Mutating an antibody Fv against a Propionibacterium cupin domain protein

The starting design is an antibody Fv modelled across the strands and loops of a cupin domain protein from Propionibacterium. Every structure and binding effect here is computed, and none is measured.

Target: MGDGQTTRTENVVRTGIVAELPLVAESIVSRILVDNDLLQVTQFTFGAGQTLSEHTSSRAAVVQVLEGELVFRLNGEDNLLRAGDCLYMAPDTPHSVRAETDCRMALVLVDPQG

Starting design: VH: QVQLQESGPGLVKPSETLSLTCTVSGFTRIDDEDHWVRQAPGKGLEWLGVIYFFGNTKYNTPFTSRLTISVDTSKNQFSLKLSSVTAADTAVYYCARAGRRYFEHWGQGTLVTVSS VL: EIVLTQSPDFQSVTPKEKVTITCRASQSVGSSLHWYQQKPDQSPKLLIKHANQLVSGIPSRFSGSGSGTDFTLTINSLEAEDAATYYCQQSDGYPLTFGQGTKLEIK

Co-folded model of the target and the binder:
């Protein structure tokens, strides 16, 4: 399917993502699902043990864990998230991620100024 | 402070591939977007495409079959390859960085001429 | 694709006068419309973001207004250094698009 690009006034329905974005051992794989100037939605898979080193975002972030377990390190504190759990990160919050199992998560980046 | 600089050959023969590199100084954030924009002599600005932090790309419709944007994080560089060029591809090529789809940081631009 | 049409294409103006440049979008872009100045042989420079937000370091004689489809860049008291080409750009959707430009010259 396309790259998820739309205008903010267009509705987007994405289906079949689990088949399009499989879990891959020893890898991080992603696909942008929605992308407009208000927000971006990206889905990720992480092979067990995979990490994303510390970084920041100028946008507000919402993470929802869809499968598996992930550890988010926020401001030096570890937070274990499981399927169904949600995390909000304010703009400019340093964070890093480690997959404890094979994982799937959704990331929503939102422009704080709309 | 983020600074961008384009580099690459200024002359490319028709039917060949135009290849440019943008070198970035400064840190890249997860939401930084790196873009290529061009401007034909005496003409306006034309957006070519974008590469995101995680390596995903989007290309302007006329270029989807000819354009590849890639990133080399070890060198703080991102690149443009435009295949099968014609005289219509003669332009100043800019790299630019956006955090929210407007371009706060621009390279100086490099003229690429497509000529036999 | 969202087409941006600027008016006028060219304007010769007297210093200290008020200058108005318009940008019309082919569909609503909300406030996701930005303005750039480009002087000869230079890169574009961001002046106004989100229709009306003046970028830090840009002189207060520049202002922007509008929402939806109709936008205006205003220079309240033109100075000689403002001779340049001005572009609007929308960020509501990809592909990102620019207006065709408005060239200002000083009489």
């Amino acid at each position: 399917m396309g790259d998820g690009q739309t205008t903010r006034t267009e509705n987007v329905v994405r289906t079949g993502i689990v088949a399009e974005l499989p879990l891959v051992a020893e890898s991080i794989v992603s696909r942008i699902l929605v992308d407009n100037d208000l927000l971006q939605v990206t889905q990720f898979t992480f092979g067990a043990g995979q990490t994303l080193s510390e970084h920041t975002s100028s946008r507000a972030a919402v993470v929802q864990v869809l499968e598996g377990e992930l550890v988010f390190r926020l401001n030096g504190e570890d937070n274990l998230l499981r399927a169904g759990d949600c995390l909000y990160m304010a703009p400019d919050t340093p964070h890093s991620v480690r997959a404890e199992t094979d994982c799937r998560m959704a990331l929503v980046l939102v422009d704080p100024q709309g | 402070q983020v600074q961008l600089q384009e580099s690459g050959p200024g002359l490319v023969k028709p039917s060949e591939t135009l290849s440019l590199t943008c070198t970035v100084s400064g840190f890249t954030r997860i939401d930084d977007e790196d873009h290529w924009v061009r401007q034909a002599p005496g003409k306006g600005l034309e957006w070519l495409g974008v590469i995101y932090f995680f390596g995903n790309t989007k290309y302007n419709t006329p270029f989807t079959s000819r354009l590849t944007i890639s990133v080399d994080t070890s060198k703080n560089q991102f690149s443009l390859k435009l295949s099968s060029v014609t005289a219509a591809d003669t332009a100043v090529y800019y790299c630019a960085r956006a955090g929210r789809r407007y371009f706060e940081h621009w390279g100086q631009g490099t003229l690429v001429t497509v000529s036999s | 694709e969202i087409v941006l049409t600027q008016s006028p294409d060219f304007q010769s103006v007297t210093p200290k006068e008020k200058v108005t440049i318009t940008c019309r979008a082919s569909q609503s872009v909300g406030s996701s419309l930005h303005w750039y100045q480009q002087k000869p042989d230079q890169s574009p420079k961001l002046l106004i973001k989100h229709a009306n937000q003046l970028v830090s370091g840009i002189p207060s004689r520049f202002s922007g207004s509008g929402s939806g489809t109709d936008f205006t860049l205003t220079i309240n008291s033109l100075e000689a250094e403002d001779a340049a080409t001005y572009y609007c750009q929308q960020s509501d959707g990809y592909p990102l698009t620019f207006g065709q430009g408005t060239k200002l010259e000083i009489k």

Numbering is sequential along each chain, and heavy and light denote the antibody's chains. Heavy CDR1 follows target His55 to Arg59, heavy CDR2 covers target Ile32, Phe44 and Leu52, and heavy CDR3 reaches target Asp35 and Asp111. The light chain meets the target's N-terminal segment and Asp37. Each step mutates the parent sequence, meaning the best design so far.

1. How should light Asp92Phe rank against the starting design? Prediction: far above it. The aspartate touches target Thr7 but sits near another negative charge, target Asp37. Phenylalanine lies against target Thr7 and Arg8, probably both relieving repulsion and improving packing. This becomes the parent sequence.

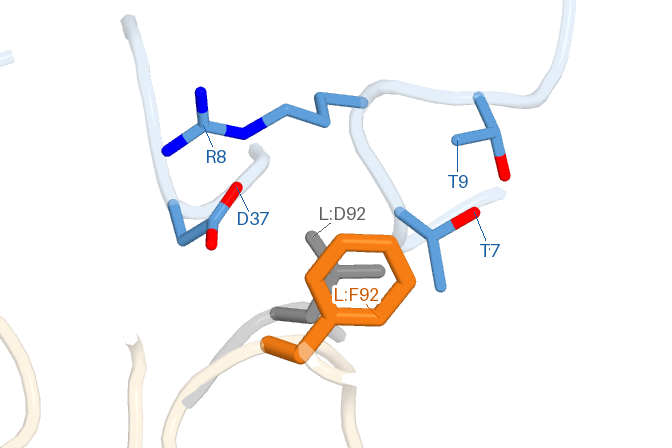
Light Asp92Phe, with the old side chain gray, the new one orange, and target Thr7, Arg8, Thr9 and Asp37 blue. In every panel, a dashed line is a polar contact in that particular model; the text counts only contacts that most of the models share.

2. How do light Gln53Ala and Phe92Asp change affinity? Prediction: they probably lower it sharply. In the parent, light Gln53 only grazes target Gln113, while light Phe92 rests on target Thr7 and Arg8. The variant cannot be placed reliably. Undoing step 1 could explain the loss by itself.

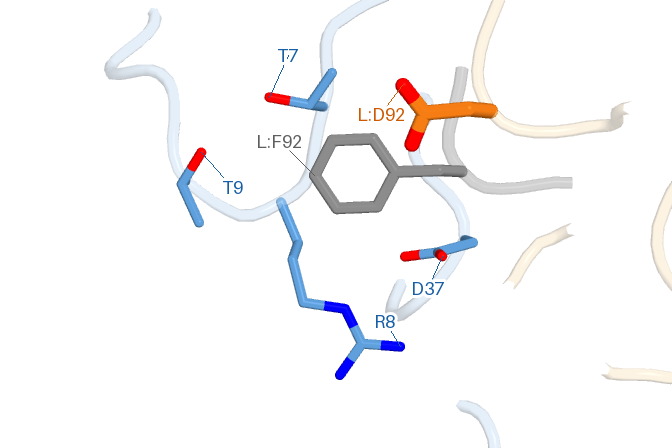
Light Phe92Asp beside target Thr7, Arg8 and Asp37.

3. Are heavy Glu33Gln and Lys58Pro beneficial for binding? Prediction: no, they are highly detrimental. Glutamine gives up a salt bridge to target Arg59, and heavy Asp31 loses its own too. Proline contacts target Gln5 where lysine met Asp35. Lost charge pairing or proline's backbone constraint could be responsible.

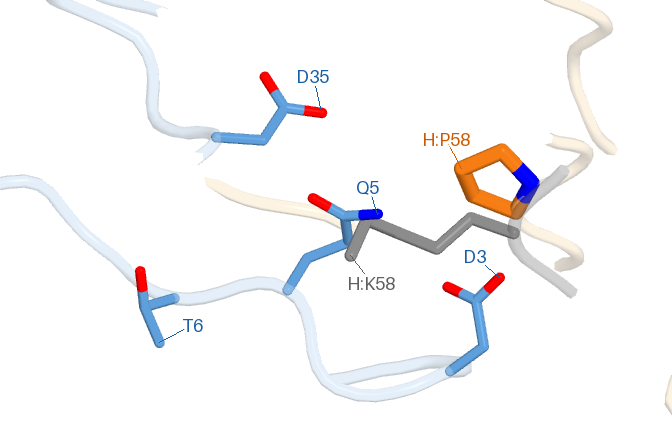
Heavy Lys58Pro near target Asp3, Gln5 and Asp35.

4. Is heavy Arg101Gly affinity-enhancing, affinity-reducing or neutral? Prediction: strongly affinity-reducing. Arginine forms a salt bridge with target Asp35, hydrogen-bonds to the target backbone at Thr6 and Asp35, and lies against Asn36 and Asp37. Glycine has no side chain for this work, and the variant finds no dependable binding position, suggesting a lost anchor.

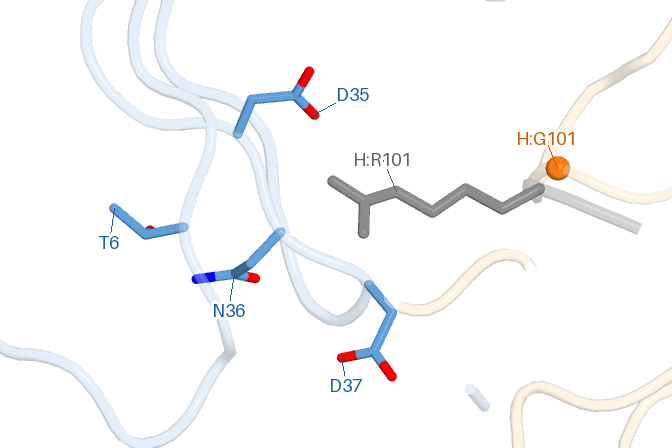
Heavy Arg101Gly with target Thr6, Asp35, Asn36 and Asp37.

5. Where does heavy Arg29Ala rank against the parent sequence? Prediction: below it. Arginine runs along target Thr56 and Ser58 and pairs with target Asp92, whereas alanine scarcely reaches Thr56. Heavy Asp31 also loses some packing, and new contacts elsewhere apparently fail to compensate.

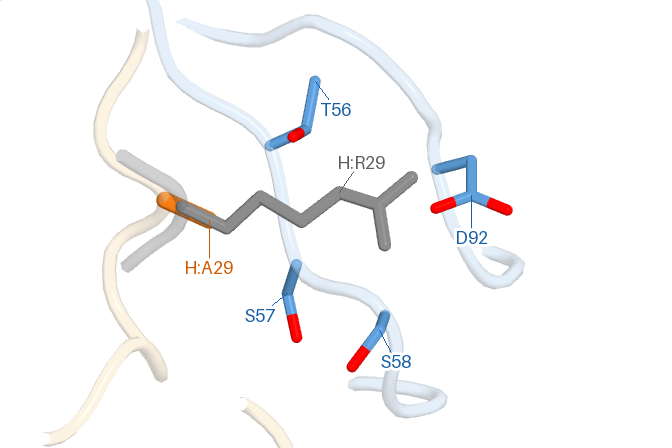
Heavy Arg29Ala near target Thr56, Ser58 and Asp92.

6. What do heavy Arg100Ser and light Phe92Tyr do to affinity? Prediction: they probably lower it. Serine hydrogen-bonds to target Asp111 in place of a salt bridge and loses contact with target Ser58 and Pro112. Tyrosine keeps the ring's packing and adds a hydrogen bond to target Thr9. Neither mutation can be blamed separately.

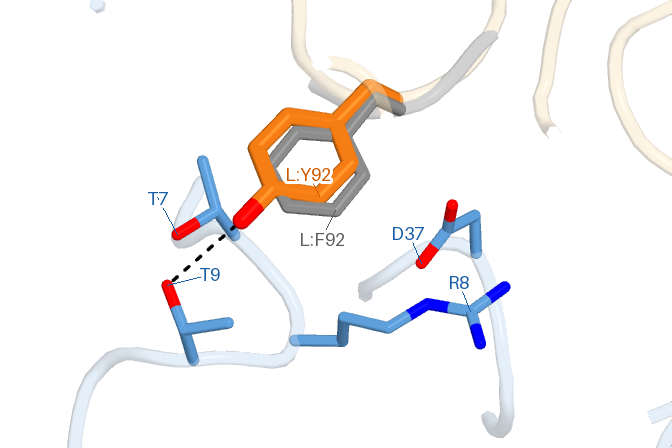
Light Phe92Tyr beside target Thr7, Arg8 and Thr9.

7. Does heavy Phe54Ala help the antibody engage the target? Prediction: no, it is very detrimental. The ring covers target Phe44 and Leu52, while alanine merely brushes target Ser30. Uncovering this hydrophobic patch is the likely cost, and heavy CDR1 loses some packing as well.

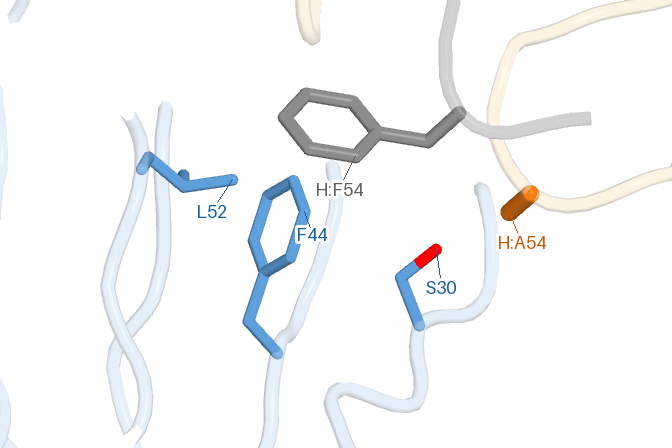
Heavy Phe54Ala with target Ser30, Phe44 and Leu52.

8. How should heavy Arg101Ala with light Phe92Lys be classified? Prediction: strongly affinity-reducing. Alanine cannot reproduce arginine's bonds around target Asp35, and lysine replaces the ring beside target Arg8 with a positive charge. Either could hurt, but the modelled complex is too uncertain to show new contacts.

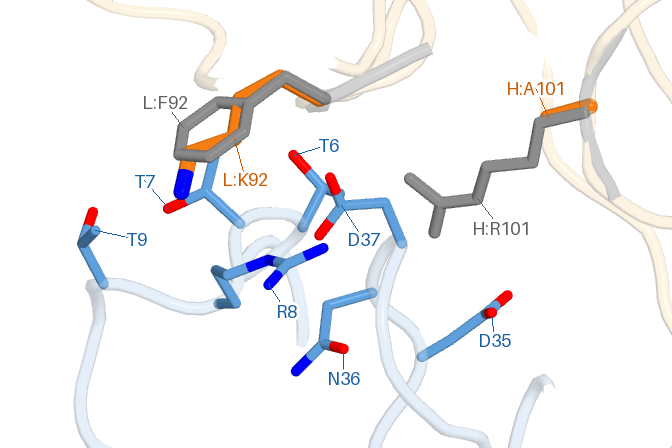
Light Phe92Lys and heavy Arg101Ala, overlaid on the parent's pose, near target Thr7, Arg8, Asp35 and Asp37.

9. How does heavy Thr28Ser rank against the parent sequence? Prediction: about level with it. Neither small hydroxyl side chain makes lasting contact with the target, which fits the result. The parent keeps threonine.

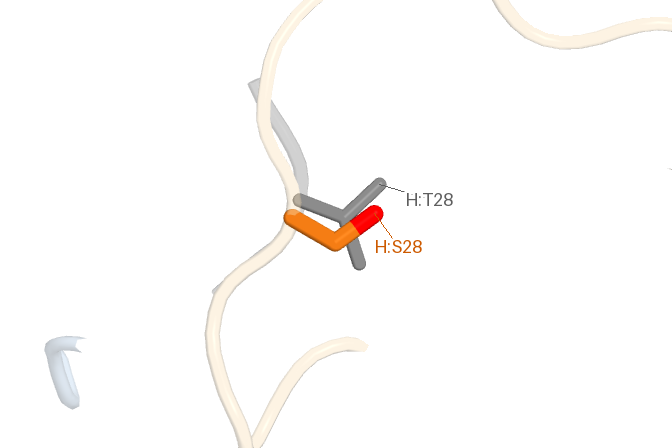
Heavy Thr28Ser, with no target residue close enough to draw.

10. How do heavy Asp31Glu and Tyr52Ile affect affinity? Prediction: they probably lower it greatly. Aspartate hydrogen-bonds to target Ser58 and Arg59 and pairs with the latter's charge. Tyrosine touches target Ile32 and hydrogen-bonds to Asp35. No trustworthy arrangement emerges for the variant. Glutamate may be too long, and isoleucine lacks a hydroxyl, but their effects are not separated.

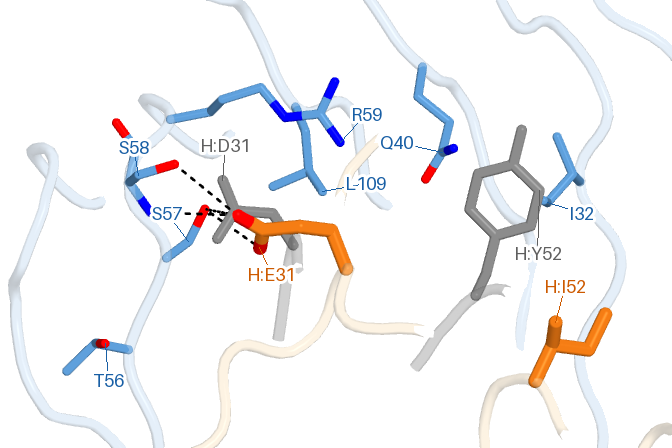
Heavy Asp31Glu and Tyr52Ile with target Ile32, Ser57, Ser58 and Arg59.

11. Can heavy Lys58Arg be regarded as beneficial? Prediction: yes, it benefits binding. Lysine simply rests against target Asp35, whereas arginine forms a salt bridge with it, perhaps because its broad charged tip reaches farther. Heavy Arg100 also gains a hydrogen bond to target Ser58, though it nears the positive Arg59. The mutation joins the parent sequence.

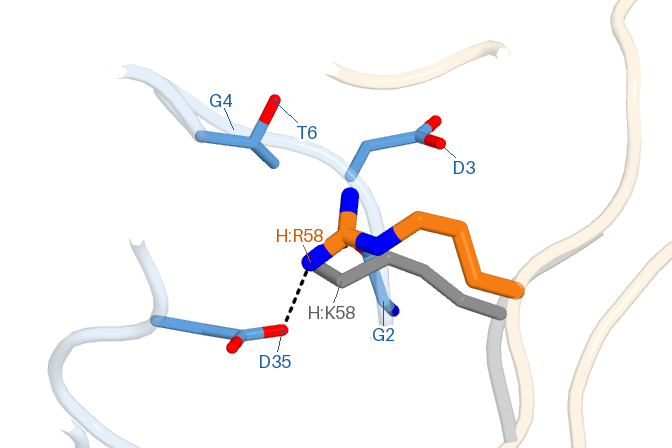
Heavy Lys58Arg near target Asp3, Thr6 and Asp35.

12. Does heavy Tyr52Met count as enhancing, reducing or neutral? Prediction: affinity-reducing. Methionine still touches target Ile32 but loses tyrosine's packing and hydrogen bond with target Asp35. This partly polar site seems to reward a ring bearing a hydroxyl over hydrophobic contact alone.

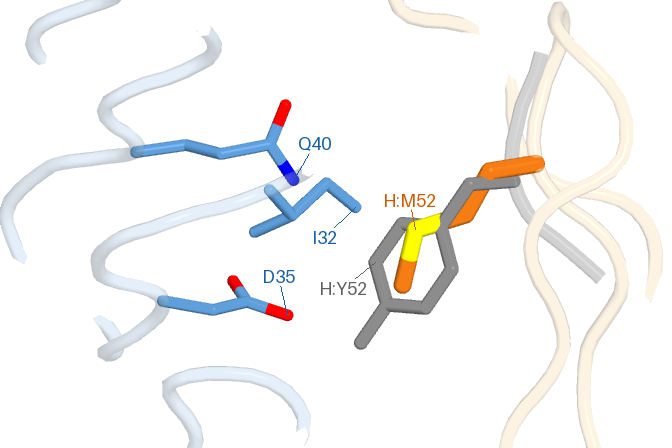
Heavy Tyr52Met beside target Ile32, Asp35 and Gln40.

13. Where should heavy Phe54Ser stand relative to the parent sequence? Prediction: far below it. Serine leaves target Phe44 and Leu52 and only skims Ser30 and Ile32, while heavy Ile30 loses its backbone hydrogen bond to target Thr56. Like alanine, serine appears too small to cover the patch.

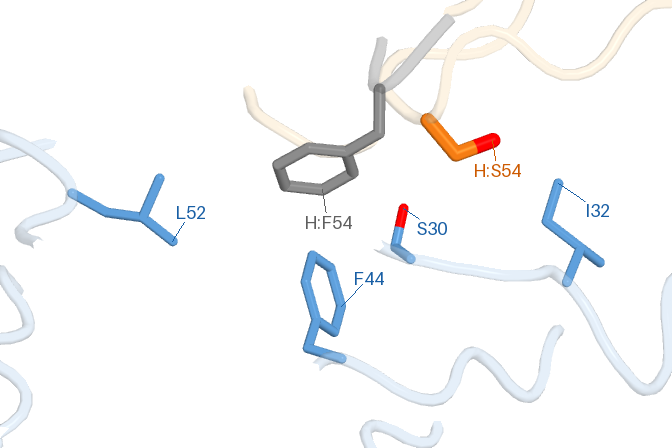
Heavy Phe54Ser with target Ser30, Ile32, Phe44 and Leu52.

14. How does heavy Arg100Thr change affinity? Prediction: it probably leaves it about unchanged. Arginine bonds to target Ser58 and pairs with Asp111, but sits near the like-charged target Arg59. Threonine touches that arginine and hydrogen-bonds to target Asp111, so reduced repulsion may offset the lost bonds. The parent is retained.

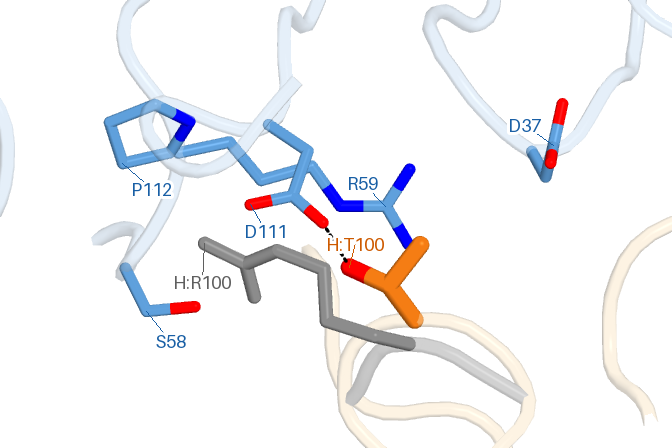
Heavy Arg100Thr near target Ser58, Arg59 and Asp111.

15. Do heavy Arg29His and Phe54Tyr benefit binding? Prediction: no, they are detrimental. Arginine spans target Thr56 to Ser58, whereas histidine touches and hydrogen-bonds to Thr56 alone. Tyrosine stays on target Phe44 and Leu52, and heavy Phe53 loses contact with target His55. The cost could lie in histidine's shorter reach or tyrosine's added polarity.

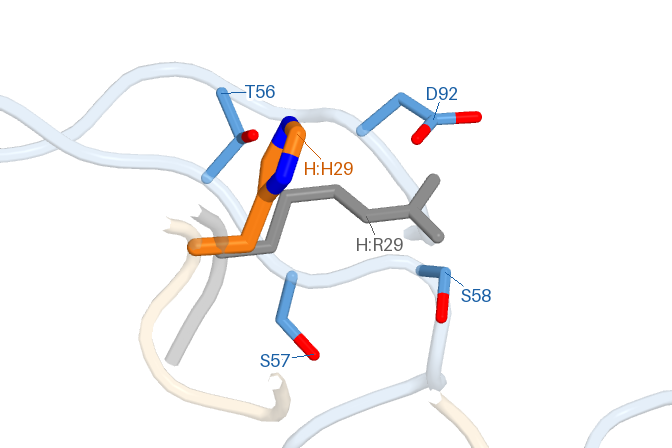
Heavy Arg29His with target Thr56, Ser57, Ser58 and Asp92.

16. Are heavy Arg58His and light Ser32Phe together enhancing, reducing or neutral? Prediction: strongly affinity-reducing. The mutations replace the partners in a salt bridge to target Asp35 and a hydrogen bond to target Asp37, respectively. Mostly uncharged histidine and bulky phenylalanine may both suit this acidic loop poorly, though the variant's placement is too uncertain to tell.

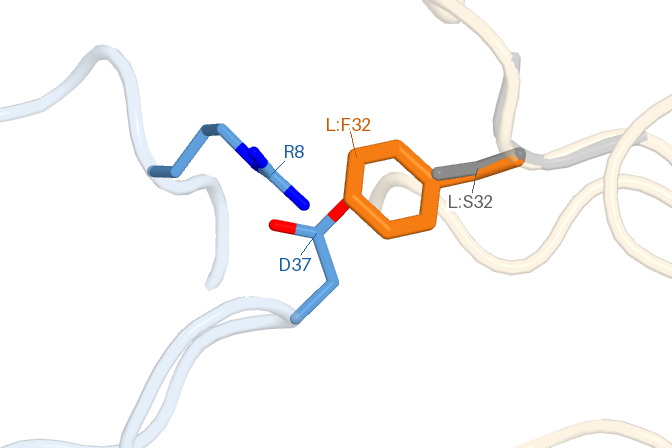
Light Ser32Phe, overlaid on the parent's pose, beside target Arg8 and Asp37.

17. How do heavy Asn56Gln and Gly99Ser rank against the parent sequence? Prediction: above it. Glutamine keeps asparagine's contact with target Ile32, adds a hydrogen bond to its backbone and reaches target Arg31. Serine preserves glycine's backbone bond to target Arg59. Heavy Ile30 and Tyr52 also gain contact with target Leu109 and Met1, respectively. Glutamine's length may help, but the credit belongs to the pair, and both enter the parent sequence.

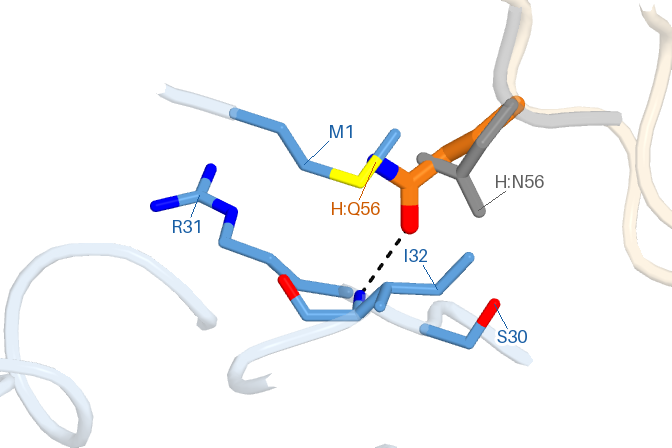
Heavy Asn56Gln near target Met1, Arg31 and Ile32.

18. What does light Gly93His do to affinity? Prediction: it probably lowers it. Histidine settles against target Thr6 and Thr7, which glycine hardly meets. Heavy Tyr52 and Arg58 lose contact with target Met1, and the arginine picks up target Asp3. These trades do not clearly explain the decline. Glycine stays.

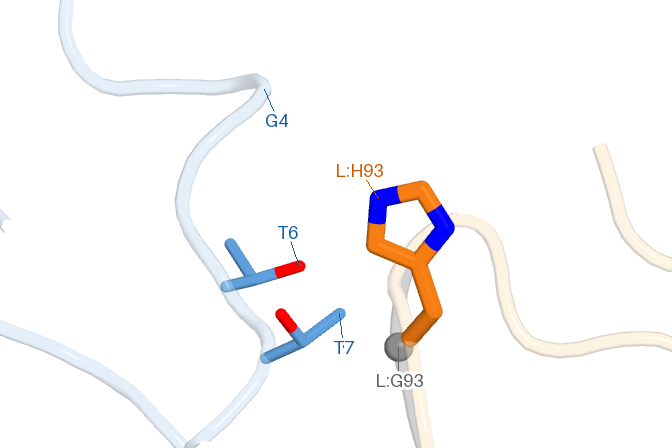
Light Gly93His beside target Gly4, Thr6 and Thr7.

The best design comes from step 17 and is predicted to bind far better than the start. It carries light Asp92Phe and heavy Asn56Gln, Lys58Arg and Gly99Ser.

Final design: VH: QVQLQESGPGLVKPSETLSLTCTVSGFTRIDDEDHWVRQAPGKGLEWLGVIYFFGQTRYNTPFTSRLTISVDTSKNQFSLKLSSVTAADTAVYYCARASRRYFEHWGQGTLVTVSS VL: EIVLTQSPDFQSVTPKEKVTITCRASQSVGSSLHWYQQKPDQSPKLLIKHANQLVSGIPSRFSGSGSGTDFTLTINSLEAEDAATYYCQQSFGYPLTFGQGTKLEIK

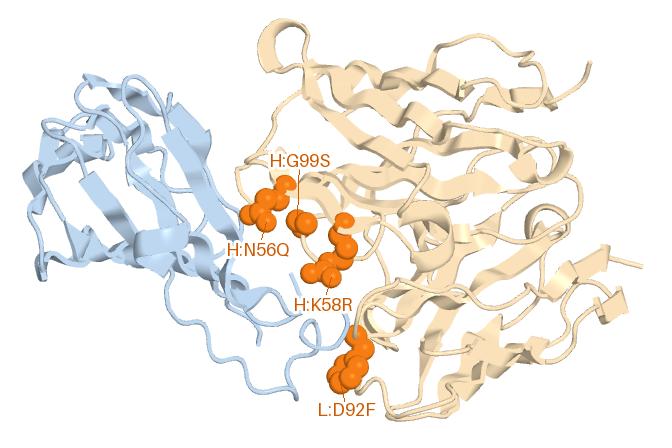
The final complex, with the target pale blue, the antibody pale orange and side chains that differ from the start as orange spheres.

Against this target, the predictions favor a hydrophobic ring at heavy 54 over target Phe44 and Leu52, and arginine at heavy 101 and tyrosine at heavy 52 to bond with target Asp35. At light 92 they favor phenylalanine against the target's N-terminal segment. Arginine is preferred at heavy 29, along target Thr56 to Ser58, and at heavy 58, although the final model shows the latter touching target Met1 without its earlier salt bridge.

Heavy Gln56 and Ser99 are favored as a pair. Heavy Asp31 and light Ser32 make polar contacts that look worth keeping, though neither is mutated alone. Heavy 28 tolerates serine, and heavy 100 tolerates threonine. The predictions argue against a negative charge at light 92 beside target Asp37, small side chains at heavy 54 or 101, and histidine in place of light Gly93.